# A nanobody at the surface of a UPF0102 protein

The target was UPF0102 protein UX39_C0002G0045 from Candidatus Magasanikbacteria, or possibly one domain of it.

Target sequence: MAQGGNTKLTLGRWGEEQAAHYIRGLGFNVLERNFFARVGELDIVAQRHGVLNFFEVKTRRNASHGTHESVTAGKRHRFACAVRVYLQRRRVPHDHPCQCGVITVVGFPGGPCAITLWYLSTFDLTWF

Starting nanobody, numbered sequentially along the chain: EVQLVESGGGLVQAGGSLRLSCVASGISIEGDFMAWYRQPPGNERDWVATIYGGSTAYADSVKGRFTVSRDNAKNTLYLQMNSLEPEDTATYYCWDLFYSIWGQGTLVTVSS

Predicted starting complex, target first:
């Protein structure tokens, strides 16, 4: 059961669980969850076919928010910084194959649950 | 104490084969996300191959020639290298993501 007194915080944790389950169904292996750095956070670190995948999870109760908002270039600076910190802490060389993406979860516990995965371009991460 | 130790490097003529070993101590590598890297003389480390569980992946430059495998009973990661060329000359390192550790490396020299 989620801790805390805020419905938004509980919804976020639920969304992360749904996202992890979803990508496991797509053949990913979840390597690490909730990696924290001073500059940001990585919600899910996963692998598929030797490629490291870094995911930010966005959870919303309803579909009125566009999924496109979560994938636009300028919004991912903190995420990109957290990825760089992760690579440094795990001593991952710069040329290891990596991808970054956003998983959008629309719904709530006991109700609807729609999930989409959007990959970010290398330009979105390199620019910052 | 946790460490990875590579062995099996040496001098080999082009077209030859070598098998590298990476023996882990102080940890179990069963199922871990691990990789082989190589550092050619005067150059940066390049990714070679990755293994996680039963899944493997390879850099384009080594596909079809190199095979990564793991023997959980021996707590050892292997790199089988066939059809070696002079450009494969490098110090080869193994790396474990979960424990964030590198081995000390083993030198492979491929002569023409």
């Amino acid at each position: 059961m989620a801790q805390g007194g805020n419905t938004k915080l509980t919804l976020g944790r639920w969304g992360e669980e749904q996202a992890a389950h979803y990508i496991r169904g797509l053949g990913f292996n979840v390597l690490e969850r909730n990696f924290f750095a001073r500059v940001g956070e990585l919600d899910i670190v996963a692998q598929r076919h030797g490629v490291l995948n870094f995911f930010e999870v966005k959870t919303r109760r309803n579909a009125s928010h566009g999924t496109h908002e979560s994938v636009t270039a300028g919004k991912r600076h903190r995420f990109a910084c957290a990825v760089r910190v992760y690579l440094q802490r795990r001593r991952v060389p710069h040329d290891h194959p990596c991808q970054c993406g956003v998983i959008t979860v629309v719904g709530f516990p006991g109700g609807p649950c729609a999930i989409t995965l959007w990959y970010l371009s290398t330009f979105d991460l390199t620019w910052f | 104490e946790v460490q990875l130790v590579e062995s099996g490097g040496g001098l080999v003529q082009a077209g030859g084969s070598l098998r590298l070993s990476c023996v882990a101590s102080g940890i179990s590598i069963e199922g871990d996300f691990m990789a082989w890297y190589r550092q050619p003389p005067g150059n940066e480390r390049d990714w070679v191959a990755t293994i996680y569980g039963g899944s493997t992946a390879y850099a384009d430059s080594v596909k079809g020639r190199f095979t990564v495998s793991r023997d959980n009973a021996k707590n050892t990661l292997y790199l089988q290298m066939n059809s070696l060329e002079p450009e494969d000359t490098a110090t080869y390192y193994c790396w474990d993501l979960f424990y964030s550790i590198w081995g000390q490396g083993t030198l492979v020299t491929v002569s023409s």

Every structure and binding outcome described here was computed rather than measured.

## CDR2 and its surroundings

Step 1, Y52->R in the binder's CDR2, gave a predicted loss against the starting design, which served as the parent. The tyrosine had rested against target strand residues N29, L31 and Q47, whereas the arginine variant had no reliable pose. A flexible, charged chain probably covered this patch less well than a flat ring.

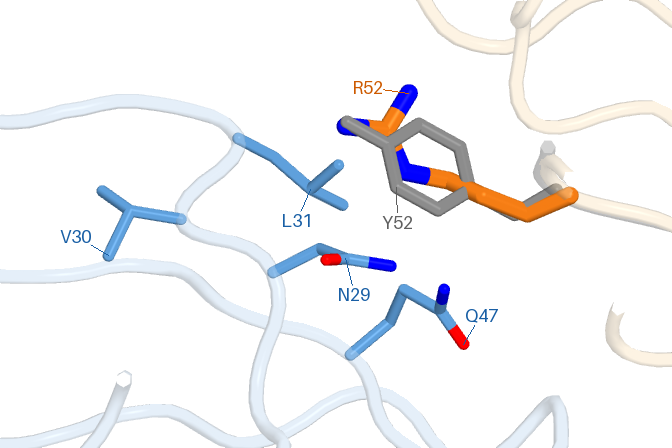
Y52->R near target N29, L31 and Q47, with the old side chain gray, the new one orange and target residues blue. These views use one predicted model apiece and draw its polar contacts as dashes; the discussion ignores those that don't recur across predictions.

In step 2, S55->V/L97->V came out far behind in the prediction. S55 in CDR2 had only grazed target Q47, while L97 in CDR3 had packed against target helix residues Y86 and R90. The variant could not be placed confidently, and this step could not separate the two effects.

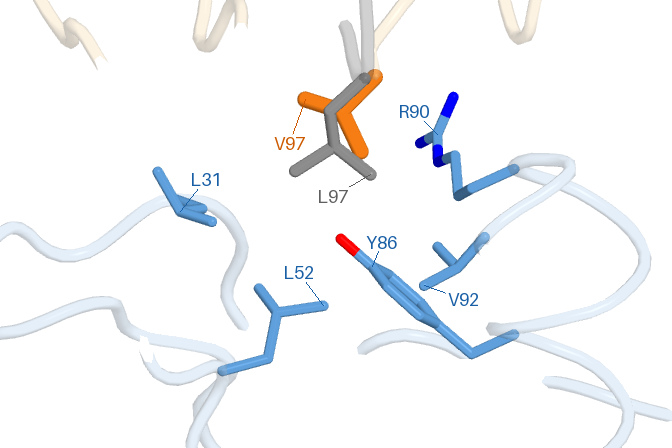
L97->V with target L31, L52, Y86, R90 and V92.

Step 3, T50->H in CDR2, was strongly disfavored by the calculation. The threonine had sat against G50 in a target loop, and the new binding mode was uncertain. Glycine lets a partner approach the backbone closely, so there may have been no room for a ring.

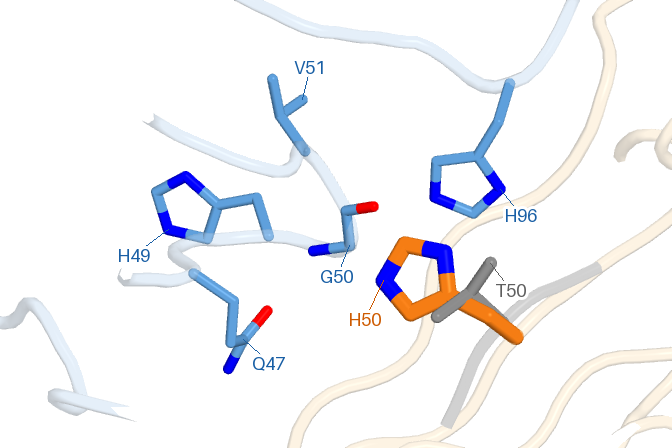
T50->H laid onto the parent's pose, near target Q47, H49, G50 and H96.

## CDR3 and the target helix

With L97->Y, step 4 produced a poorer predicted binder. No dependable arrangement replaced the leucine's packing on target Y86 and R90. Tyrosine can stack against both aromatic and arginine side chains, but its shape apparently did not suit this space.

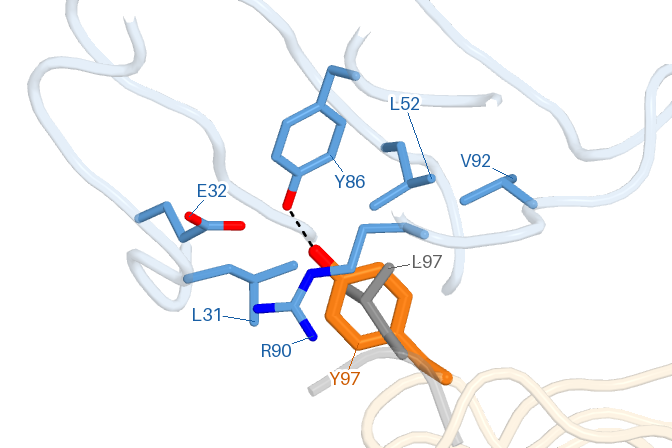
L97->Y near target L31, E32, Y86 and R90.

Step 5, L97->F, brought a large predicted loss, again without a trustworthy pose. Phenylalanine lacks tyrosine's hydroxyl, so polarity was unlikely to be the whole problem in step 4. Either rigid ring probably fitted against target Y86 and R90 less well than leucine.

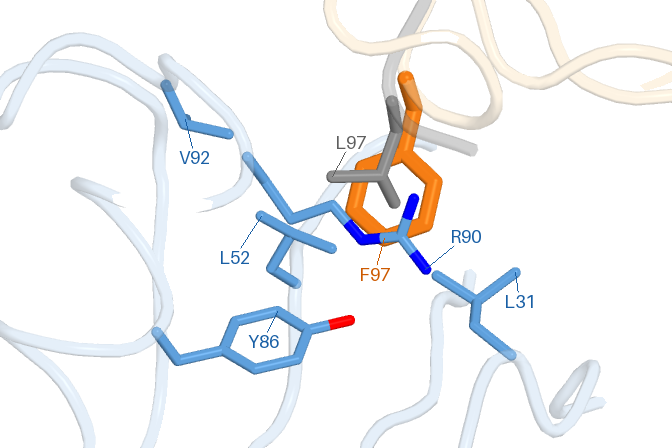
L97->F among target L31, L52, Y86, R90 and V92.

The CDR3 pair L97->F/S100->F in step 6 also fell far behind in the prediction. The parent's L97 and S100 had both packed on target R90, with the serine hydrogen-bonding to it as well. The variant's placement was unresolved, and the second ring had not rescued the first.

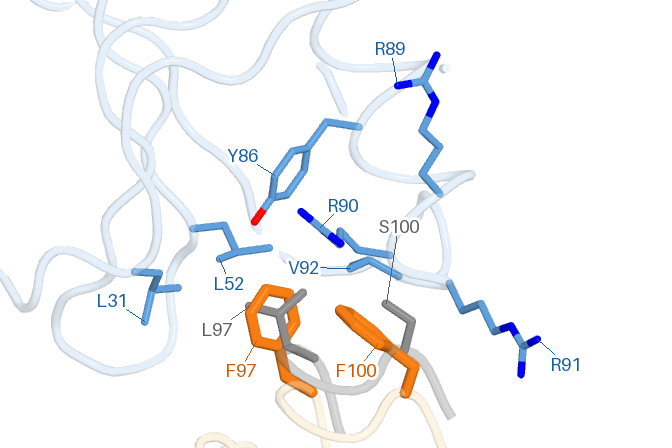
L97->F/S100->F near target Y86, R89, R90 and R91.

## CDR1 and the serines of CDR2 and CDR3

Step 7, F33->V in CDR1, made a much poorer predicted binder. The phenylalanine had bridged target strand residues L31, Q47 and L52 and loop residue H96. Valine, although hydrophobic, was probably too short to span them, and no convincing complex emerged.

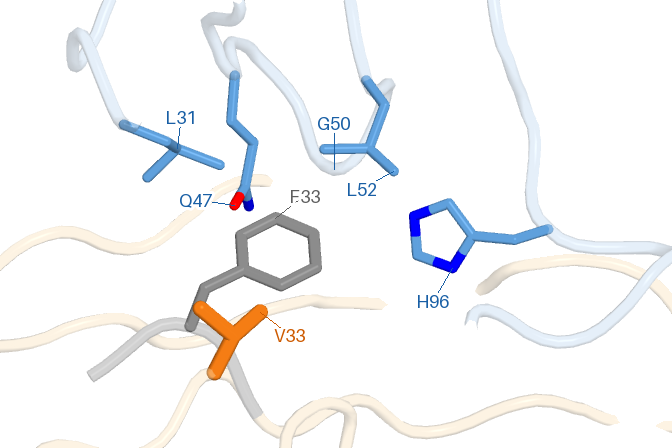
F33->V with target L31, Q47, G50, L52 and H96.

S100->F alone, in step 8, caused a large predicted loss. The serine had lain against target R90 and hydrogen-bonded to it, while the variant lacked a credible pose. Crowding by the bulky ring was a plausible cause.

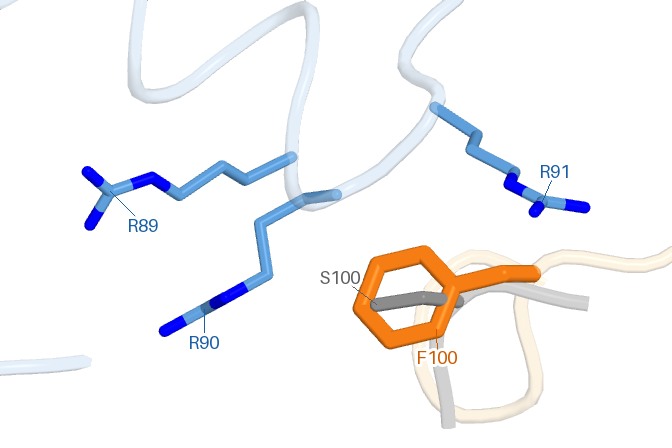
S100->F beside target R89, R90 and R91.

In step 9, the calculation disfavored S55->Y. The serine had made only glancing contact with target Q47, and the tyrosine variant could not be positioned reliably. So slight an original contact did little to explain the result.

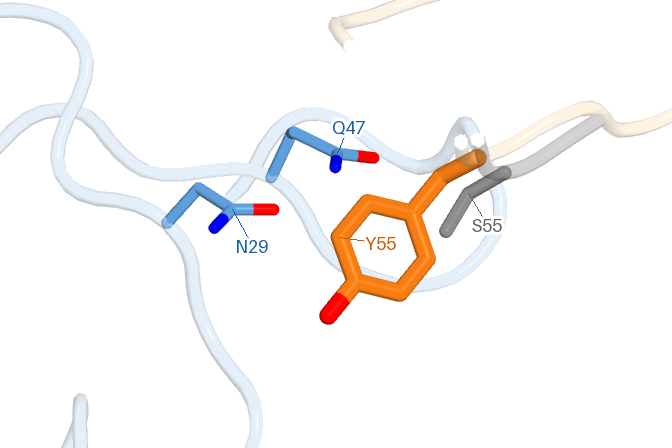
S55->Y near target N29 and Q47.

Step 10, S100->A, gave a predicted gain and became the parent. Alanine gave up the hydrogen bond to target R90 but packed against both R90 and R91. Elsewhere, binder framework residue E44 gained a hydrogen bond to target H94. Arginine has a nonpolar stem, and a methyl group may have nestled against these stems where a ring could not.

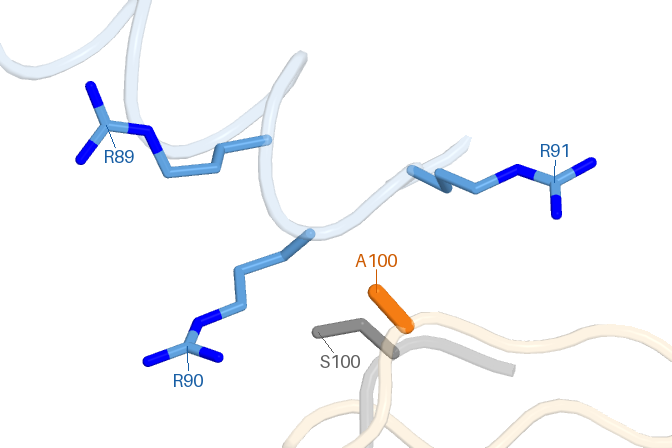
S100->A with target R89, R90 and R91.

## Side chains around target L31

Step 11 combined F33->N/Y52->W and came out far behind the new parent in the prediction. Both original rings had touched target L31, with F33 also reaching Q47, L52 and H96, and Y52 reaching N29. The variant's pose was doubtful. Lost nonpolar surface at 33, extra bulk at 52, or both could have been responsible.

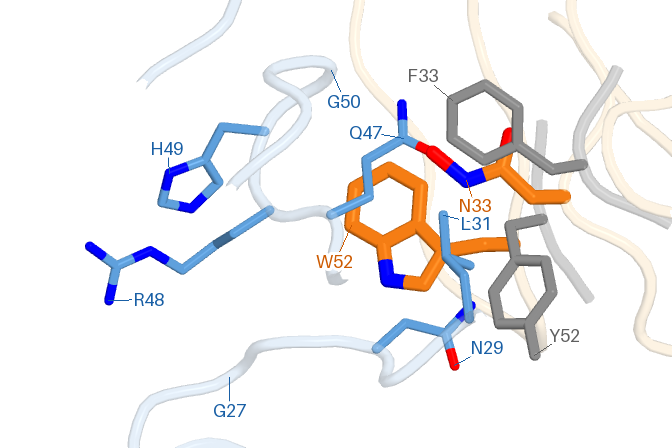
F33->N/Y52->W near target N29, L31, Q47 and G50.

F33->Y, in step 12, yielded a better predicted binder and was carried forward. Tyrosine kept the packing on target L31, Q47, L52 and H96, extended it to G50, and hydrogen-bonded to H96 and the G50 backbone. The hydroxyl seemed to anchor a ring that already fitted, although binder A57 lost its packing on target H49.

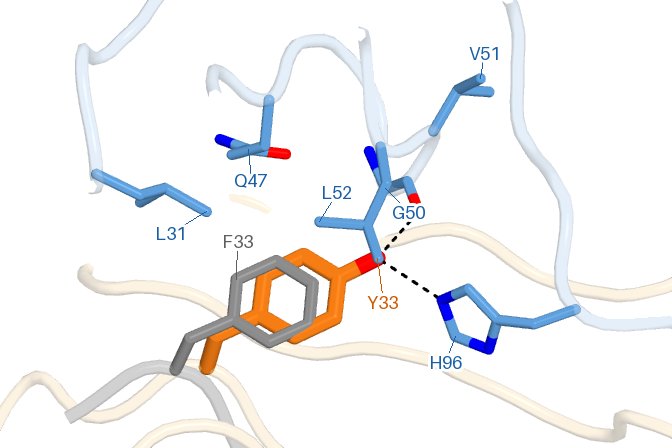
F33->Y among target L31, Q47, G50, L52 and H96.

Step 13 introduced L97->Q, a large predicted loss. Glutamine is close to leucine in size, but its polar amide was probably a poor match for the spot beside target Y86 and R90. The calculation found no secure placement.

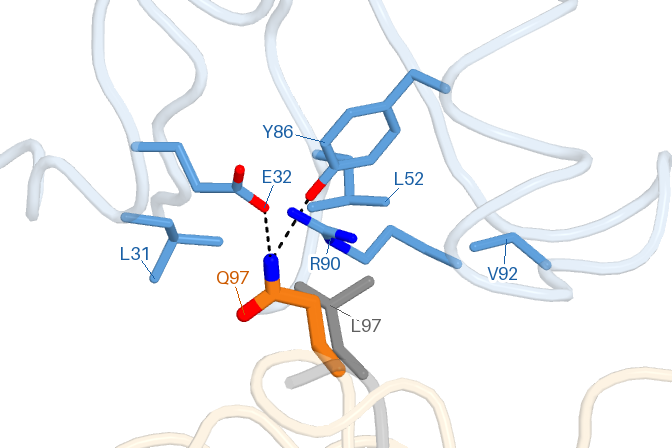
L97->Q near target L31, E32, Y86 and R90.

In step 14, L97->V was heavily disfavored by the calculation, with no reliable pose. Shorter and branched nearer the backbone, valine may have failed to reproduce leucine's packing on target Y86 and R90. This substitution could therefore have sufficed for the loss in step 2, although that step had a different parent.

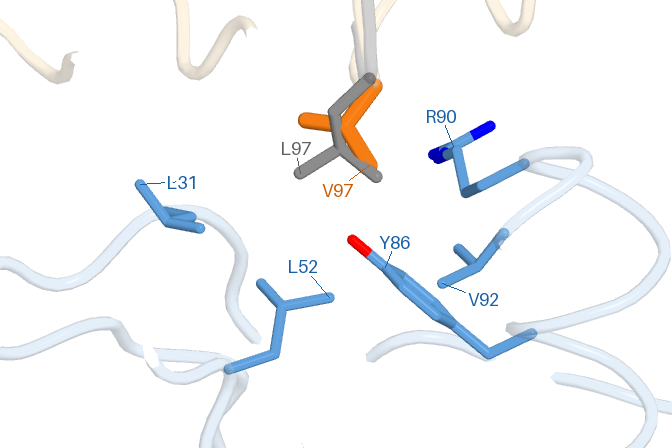
L97->V beside target L31, L52, Y86, R90 and V92.

## The target loop at H49 and G50

Step 15, A57->S in CDR2, left the prediction essentially unchanged, and the parent was retained. Alanine had only brushed target H49 and G50, whereas serine hydrogen-bonded to the H49 backbone. The new bond may merely have replaced one with water.

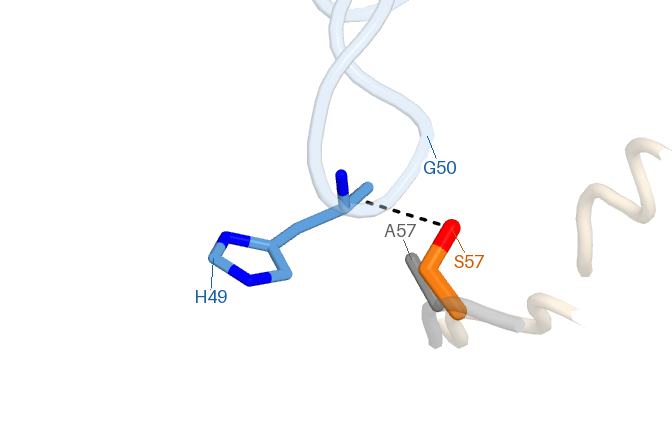
A57->S next to target H49 and G50.

With Y33->S, step 16 fell far behind in the prediction. Serine retained a hydroxyl but lacked the ring that had covered target L31, Q47 and L52, and probably the reach to bond with G50 and H96. The resulting complex was too uncertain to interpret.

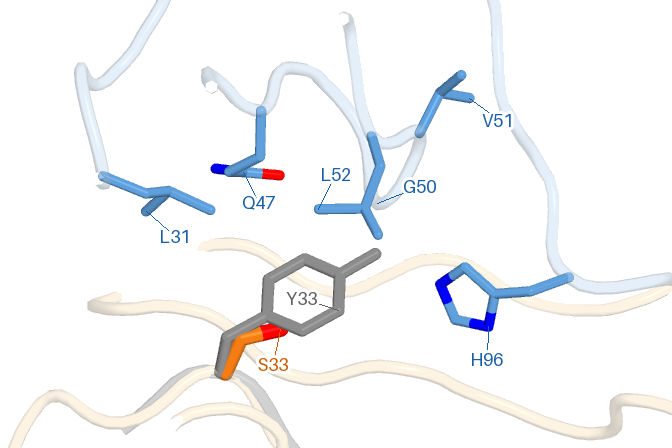
Y33->S laid onto the parent's pose, near target L31, Q47, G50, L52 and H96.

Step 17, S55->D/A57->G in CDR2, was favored by the calculation and was kept. Serine had merely skimmed target Q47, H49 and G50. Aspartate hydrogen-bonded to Q47, H49 and the H49 backbone, and also packed on H49. Its carboxylate, a good acceptor, plausibly suited these donors.

Like the alanine before it, G57 hardly touched the target, though it might have let the binder loop adjust. Binder A100 also picked up packing on target R91, a contact earlier seen in step 10. Neither substitution was tested alone, so the predicted gain belonged to the pair.

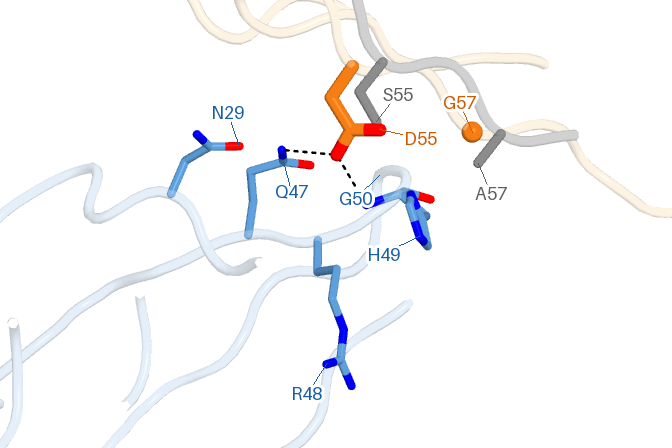
S55->D/A57->G near target Q47, R48, H49 and G50.

## The whole interface

The best design, from step 17, carried F33->Y/S55->D/A57->G/S100->A. It was a far better predicted binder than the starting nanobody, with a confidently modelled interface.

Final sequence: EVQLVESGGGLVQAGGSLRLSCVASGISIEGDYMAWYRQPPGNERDWVATIYGGDTGYADSVKGRFTVSRDNAKNTLYLQMNSLEPEDTATYYCWDLFYAIWGQGTLVTVSS

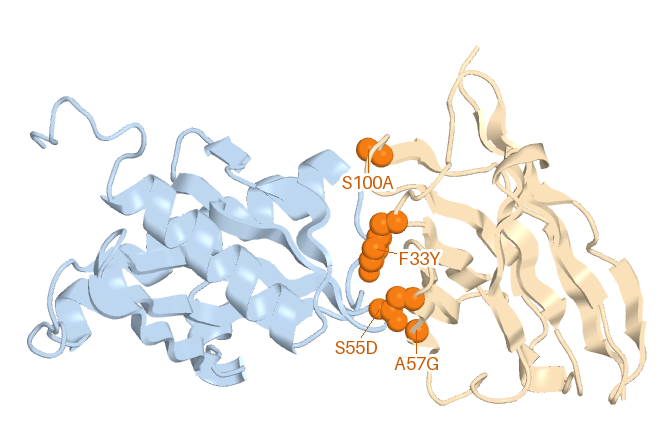
The final complex, with the target pale blue, the binder pale orange and side chains that differ from the start as orange spheres.

On the target's strands, the predictions favored aromatic cover. Binder Y33 lay across L31, Q47 and L52 while bonding to G50 and H96, and binder Y52 covered N29, L31 and Q47. At the target's H49 loop, they favored threonine over histidine at binder position 50, and aspartate at 55 together with glycine at 57.

Around target R90 and R91, the predictions favored closely fitting nonpolar side chains: leucine at binder position 97 and alanine at 100. Binder W95, F98 and W102 added hydrogen bonds in this region, while framework residues Y37 and W47 met the target loop containing P93, H96 and P97. Those five binder positions were never varied, so their preferences remained untested.

The calculations argued against small side chains at binder position 33, arginine at 52, rings at 50, 55 and 100, and every tested replacement for L97. Overall, they favored preserving the existing packing and adding polar groups where target partners were already within reach.